# Design review of a nanobody against Streptomyces SsgA family regulator

The target was an SsgA family sporulation/cell division regulator from Streptomyces.

Target sequence: MKSCVDHMLDMELVSPLGVRVVVPTQLLYRTQDPLAVELLFHNSVHGLTPWIFARDLLTEGTRTPSGSGDVRIWPTGSRPTSLLHLLLSSPHGSAHLTAPLPAVERWLCRTYRLVPPGSESDALDLDTDLGRFLDGGR

Starting nanobody, numbered sequentially along the chain: QVQLVETGGGLVQPGGSLKLSCAASGSTISTYTLGWYRQAPGKQRELVATMTASGYTFSEDSVKGRFTISRDNAKNTVYLQMNSLKPEDTAVYYCNAYDDDSDEEDYWGQGTQVTVSS

Predicted complex (target, then binder):
């Protein structure tokens, strides 16, 4: 069964001068790639910028600092005004974004209702086209 | 807290236009992320268009260029302008509102039927 879980929200880019710029962001989860989430950042100058990383990395980051490479995620504050921070790094620089933590948690909860933790291989096994092709070649 | 009521559905010929309205009551929705979803018989509910609190809009590829989401904060209402309608657009259309800063679940309307008949 192919499904996706979408949510569109406003994130904020934190600049060195303390100016916050609104960055509309699509949170996307697809059952065809059940271990990953995709964040599509809308930059008015450069269009959509996709970042793809582990669903479990994002989930851990809602609770405690996670990541150590190009993607670092951590929570601040207390509910319901908590923020989720993302530090995204590339060879050309880094970007620090914040999002409302409750919105990200609710969206993640919906993804886990669709594909529960530990059931990600079952979502992949629903690709019956590959299975039929392999069986037919025997 | 928030109640959403969709209106404006109906029967329309292919190529026609229709404007859906979703009136909110109970609380203002000016800071909410708003959306229109649709569900055809035997299919799962799918996103059609969404608008963030800052006014940024996104539309699903199959309706991009044909459907436009908008809001009127003074009337506490969100709209979906549907142009160049196709039989494949036949579905029940649902309004959705989501407070990004709250632990509460989404709010959903009861839906309005859109039928595009050849």
């Amino acid at each position: 069964m192919k499904s996706c879980v979408d949510h569109m929200l406003d994130m904020e880019l934190v600049s060195p001068l303390g100016v916050r710029v609104v960055v509309p962001t699509q949170l996307l989860y697809r059952t065809q790639d059940p271990l990953a989430v995709e964040l599509l950042f809308h930059n008015s100058v450069h269009g959509l910028t996709p970042w793809i990383f582990a669903r479990d990395l994002l989930t851990e980051g809602t609770r405690t600092p996670s990541g150590s490479g190009d993607v670092r995620i951590w929570p601040t504050g207390s509910r319901p005004t908590s923020l989720l921070h993302l530090l995204l790094s590339s060879p050309h620089g880094s970007a620090h974004l914040t999002a409302p933590l409750p919105a990200v948690e609710r969206w993640l909860c919906r993804t886990y209702r669709l594909v529960p933790p530990g059931s990600e291989s079952d979502a992949l096994d629903l690709d019956t086209d590959l299975g039929r092709f392999l069986d037919g070649g025997r | 807290q928030v109640q959403l009521v969709e209106t404006g559905g109906g029967l329309v010929q292919p190529g026609g236009s229709l404007k859906l309205s979703c009136a909110a009551s109970g609380s203002t929705i000016s800071t909410y992320t708003l959306g229109w979803y649709r569900q055809a018989p035997g299919k799962q509910r799918e996103l059609v268009a969404t608008m963030t609190a800052s006014g940024y809009t996104f539309s699903e590829d199959s309706v991009k260029g044909r459907f436009t989401i908008s809001r009127d904060n003074a009337k506490n209402t969100v709209y979906l302008q549907m142009n160049s309608l196709k039989p494949e657009d036949t579905a029940v259309y649902y309004c959705n509102a989501y407070d990004d800063d709250s632990d509460e679940e989404d709010y959903w309307g009861q839906g309005t039927q859109v039928t595009v008949s050849s």

All structures and binding outcomes here were computed predictions, and none was measured in the laboratory.

Step 1. The binder was changed from T to N at position 52 and from D to F at position 100, and the predicted outcome for target engagement was a loss. In CDR2, T52 had rested on target M8, L9 and D10, hydrogen bonding to the last. In CDR3, D100 had lain against target P100 and A103, with hydrogen bonds to H7 and, backbone to backbone, A103. The variant could not be placed reliably, so its contacts were unknown and neither change could be blamed alone.

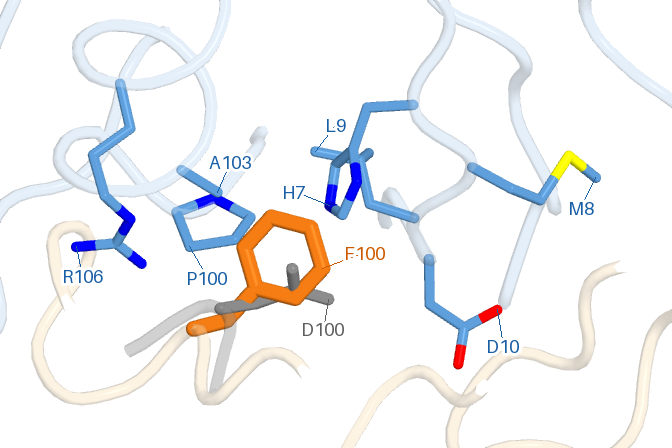
D to F at binder position 100, laid onto the earlier pose near target H7, P100 and A103, with the old side chain gray, the new one orange and target residues blue. In every panel, a dashed line is a polar contact in that particular model; the discussion ignores those that don't recur across predictions.

Step 2. With Y to R at position 98 and S to K at position 102, both in CDR3, the binder was expected to hold the target more weakly than the current lead. Y98 had touched target H7 and hydrogen bonded to R106 and the A103 backbone, while the S102 backbone also bonded to target R106. No dependable pose emerged, but adding positive charges beside that arginine plausibly caused repulsion.

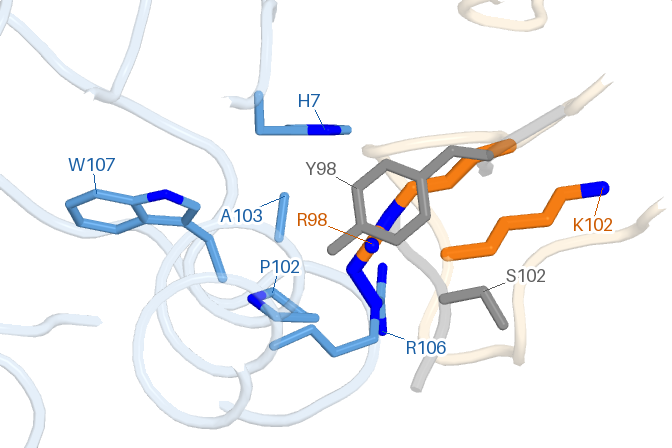
Y to R at binder position 98 and S to K at 102, near target H7, A103 and R106.

Step 3. Changing D to E at position 100 and E to K at position 104 was predicted to hurt binding. Glutamate kept the charge of binder D100, but its extra length may have spoiled the hydrogen bond to target H7. Binder E104 had bonded to target R106 through its backbone, which lysine could also do, though with a less suitable charge. The new arrangement was too uncertain to check either idea.

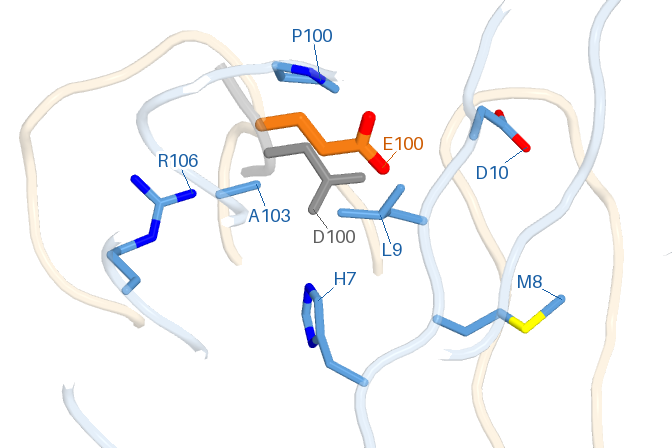
D to E at binder position 100, near target H7, P100 and A103.

Step 4. The computed result of D to E at position 100 with D to L at position 103 was a loss of binding. Binder D103, in CDR3, had formed a salt bridge with R79 in a target loop, a pairing leucine could not make. With position 100 also changed and no trustworthy pose, the value of that bridge stayed unresolved.

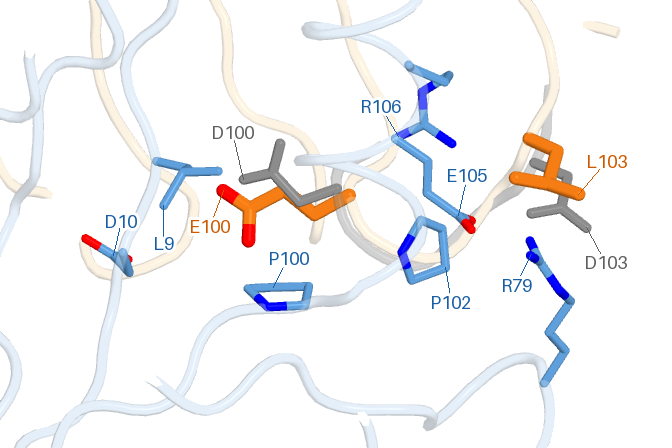
D to E at binder position 100 and D to L at 103, near target R79, P100 and E105.

Step 5. A binder with only D to P at position 100 was expected to bind less tightly than the current lead. Proline had neither a carboxylate for target H7 nor a backbone amide hydrogen, and it would restrict the loop beside target A103. Any of these could have mattered, since the variant's contacts were not established.

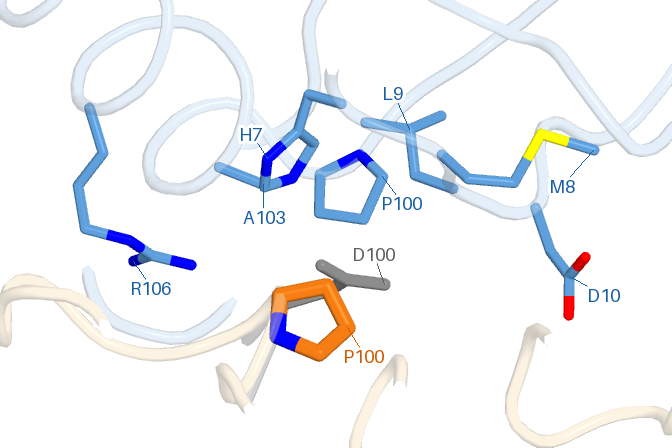
D to P at binder position 100, beside target H7, P100 and A103.

Step 6. The change from D to E at position 99 hurt predicted binding. This CDR3 residue had bonded to target R106 only through its backbone, and the variant had no reliable placement, so the contacts did not explain the loss.

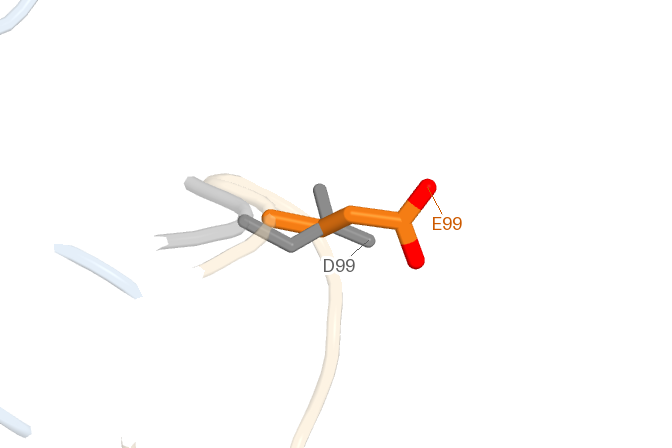
D to E at binder position 99, with no target residue close enough to draw.

Step 7. For Y to F at position 56 with D to P at position 101, the modelled outcome was poorer engagement. Binder Y56, in CDR2, had nestled against target M8, P24 and H42 and hydrogen bonded to H42, whereas D101 in CDR3 only grazed target P80, P100 and P102. The new pose was uncertain. Removing the tyrosine hydroxyl, stiffening CDR3, or both may have been responsible.

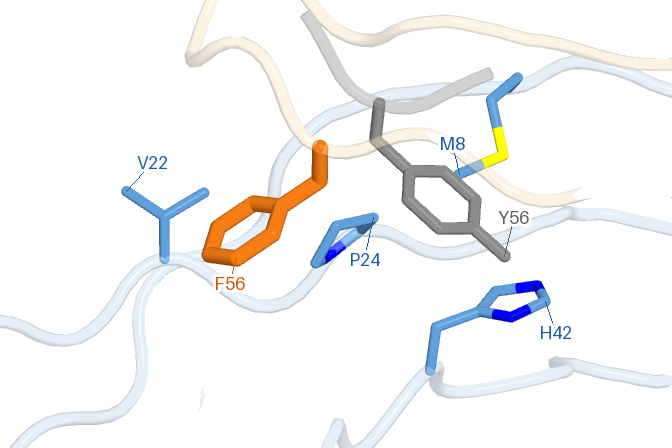
Y to F at binder position 56, near target M8, V22, P24 and H42.

Step 8. The variant with D to P at position 100 and E to P at position 104 was expected to bind more weakly. Both original residues had made backbone hydrogen bonds to a target helix, at A103 and R106 respectively. Prolines may have distorted the loop presenting those bonds, although no clear pose showed this. The starting design remained the current lead.

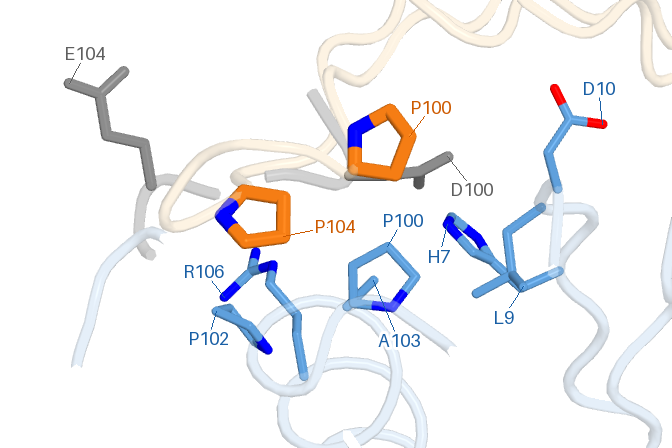
D to P at binder position 100 and E to P at 104, near target H7, A103 and R106.

Step 9. Changing A to V at position 53 greatly helped predicted binding, and the variant became the current lead. This CDR2 residue only brushed target D10 both before and after, so direct contacts did not account for the gain. The branched valine may have steadied the loop whose T52 and S54 hydrogen bonded to target D10.

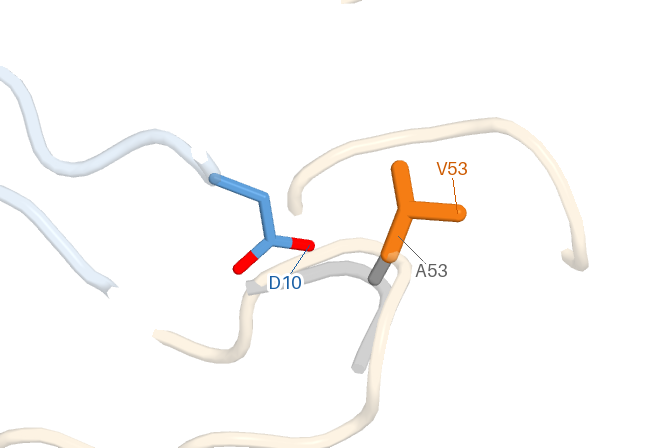
A to V at binder position 53, beside target D10.

Step 10. The predicted outcome of D to E at position 100 with S to K at position 102 was a large loss against the current lead. The original residues had hydrogen bonded to target H7, A103 and R106, and the variant found no convincing position. Both changes had appeared in earlier losing pairs, but neither had been tested alone.

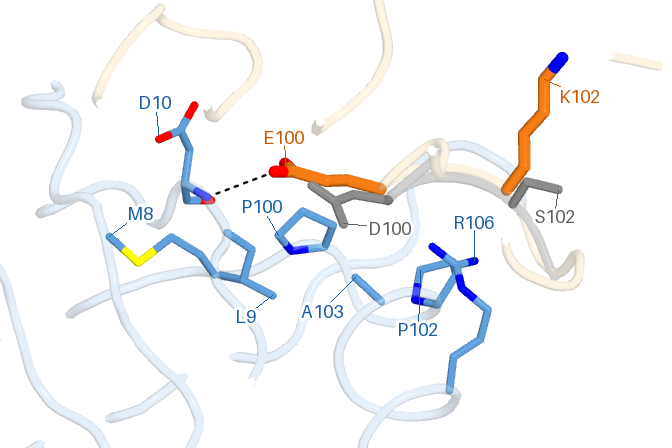
D to E at binder position 100 and S to K at 102, near target P100, A103 and R106.

Step 11. With T to S at position 50 and Y to E at position 98, the binder was expected to hold the target far more tightly, and both changes joined V53 in the current lead. In CDR2, S50 lay against target M8 as threonine had. E98 kept contact with target H7 and R106, gave up the tyrosine's contact with A103, and formed salt bridges with R106 and R110. Elsewhere, binder F58 lost contact with target H42. Charge pairing with the helix seemed the likeliest cause, consistent with the loss involving arginine in step 2, but the two changes were never separated.

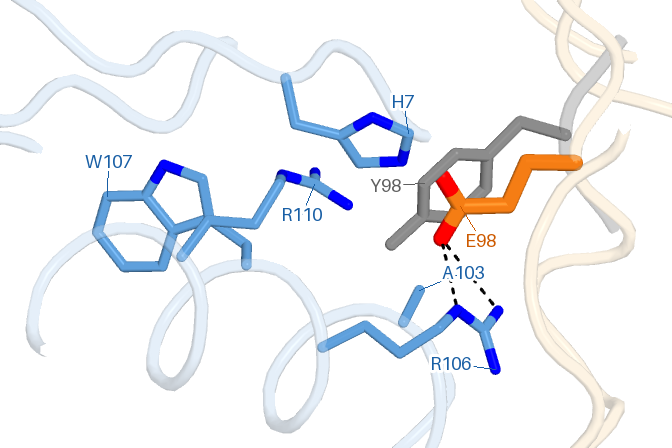
Y to E at binder position 98, near target H7, R106 and R110.

Step 12. Changing Y to H at position 56 and D to I at position 100 badly hurt computed binding. Histidine offered a smaller ring to target M8, P24 and H42, and the isoleucine side chain could not hydrogen bond to target H7. Either could have contributed, and the variant's contacts could not be determined.

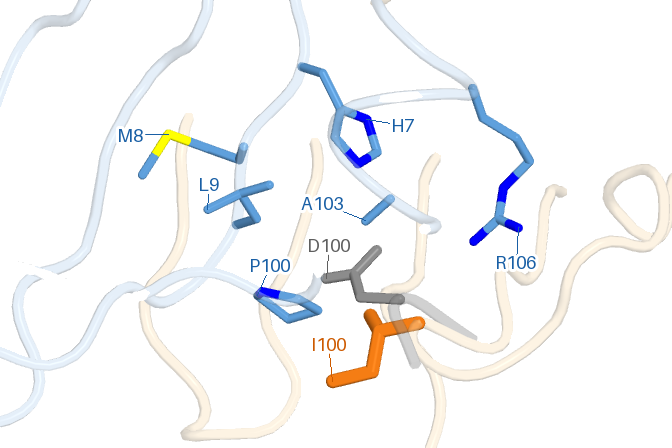
D to I at binder position 100, near target H7, P100 and A103.

Step 13. For D to L at position 100 with S to D at position 102, the modelled result was a large loss, with no settled pose. An acid near target R106 might have seemed suitable, but binder S102 had reached that arginine through its backbone. Any benefit may have been outweighed by losing the polar side chain of binder D100.

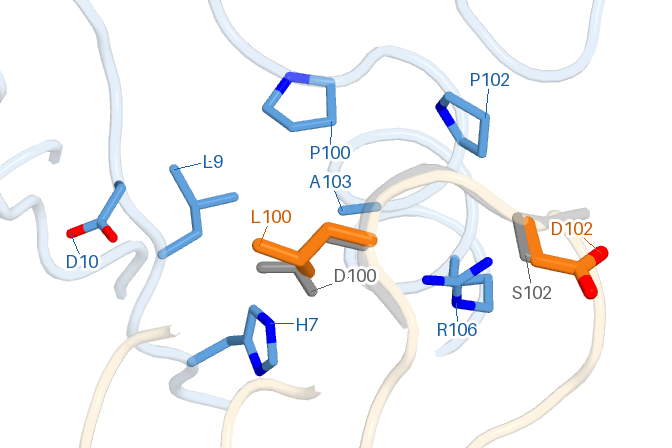
D to L at binder position 100 and S to D at 102, near target H7, A103 and R106.

Step 14. Y to E at position 56, alone, was expected to leave binding far weaker than in the current lead. The tyrosine had covered target M8 and P24 while bonding to H42. The variant could not be positioned with confidence, but a short, charged side chain probably suited this largely nonpolar patch poorly.

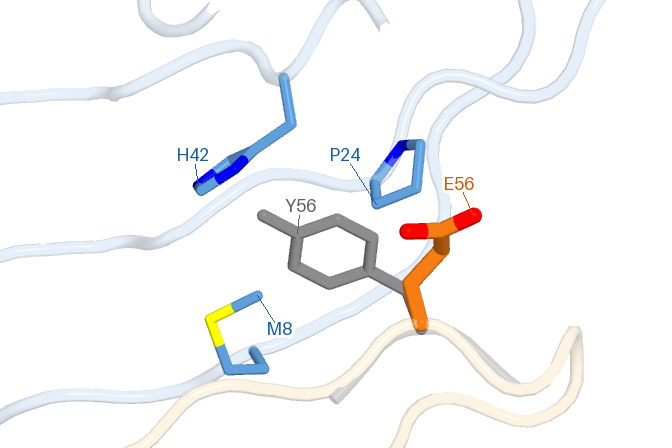
Y to E at binder position 56, laid onto the earlier pose beside target M8, P24 and H42.

Step 15. The change from Y to R at position 56 severely hurt predicted binding and left the pose uncertain. Arginine had length and hydrogen bond donors, yet did not substitute for tyrosine against target M8, P24 and H42. Losses with both charges suggested that the patch favored a neutral aromatic ring.

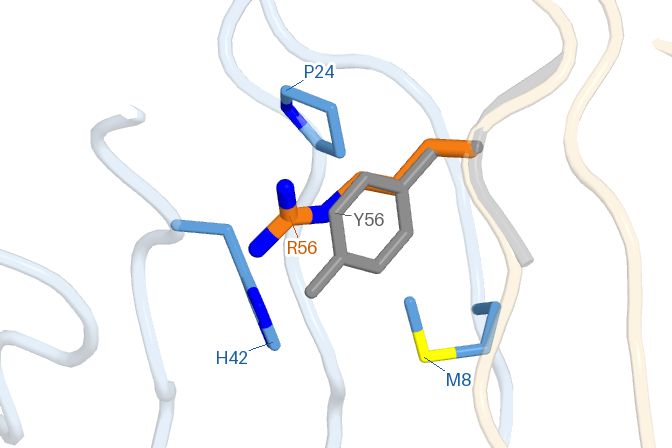
Y to R at binder position 56, laid onto the earlier pose beside target M8, P24 and H42.

Step 16. The computed outcome of D to L at position 100, on its own, was a large loss of engagement. Leucine resembled aspartate in shape and, unlike proline, kept the backbone amide. Although no reliable new contacts were available, this pointed to the carboxylate, and probably its bond to target H7, as important.

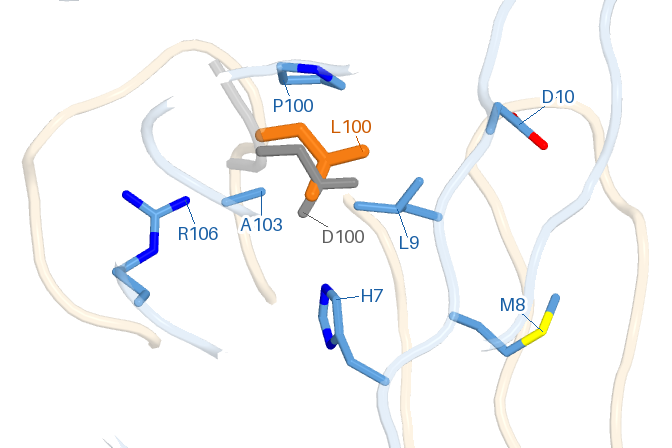
D to L at binder position 100, near target H7, P100 and A103.

Step 17. With D to Q at position 106, in CDR3, the binder was expected to bind more weakly than the current lead. Both side chains only skimmed target R110, so the contacts offered little explanation. Removing a negative charge may have reduced longer-range attraction to that arginine.

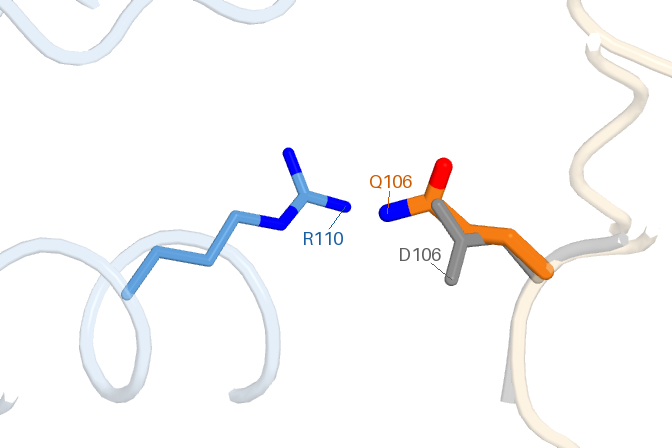
D to Q at binder position 106, beside target R110.

The best design came from step 11 and carried T to S at position 50, A to V at position 53 and Y to E at position 98. It had a confidently modelled interface and was predicted to bind far better than the start.

Final sequence: QVQLVETGGGLVQPGGSLKLSCAASGSTISTYTLGWYRQAPGKQRELVASMTVSGYTFSEDSVKGRFTISRDNAKNTVYLQMNSLKPEDTAVYYCNAEDDDSDEEDYWGQGTQVTVSS

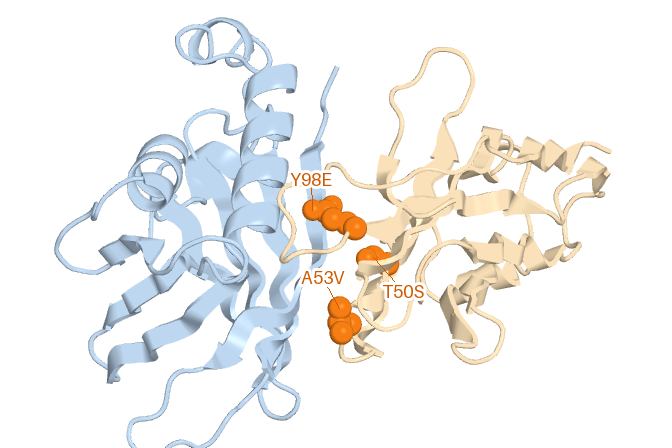
The whole final complex, with the target pale blue, the binder pale orange and the side chains that differ from the start as orange spheres.

The predictions favored a binder that covered the target's strands with CDR2 and met its helix with an acidic CDR3. On the strands, binder S50, T52 and F58 lay against target M8, while the small polar T52 and S54, along with the V53 backbone, hydrogen bonded to target D10. Valine at binder position 53 was the only change shown to help by itself. Binder position 56 did best as tyrosine, with its ring on target M8 and P24 and a hydrogen bond to H42.

In CDR3, the predictions favored aspartate at position 100, facing target H7 and A103, and glutamate at 98, tested only alongside S50, facing target R106 and R110. Binder D103 paired with target R79, despite lying near the like-charged E105, and the backbones of binder D99, S102 and E104 held target R106. The predictions argued against replacing binder Y56 or D100, lengthening D99 or neutralizing D106. Positive charges and prolines in CDR3 also looked best avoided, although most of that evidence came from paired changes.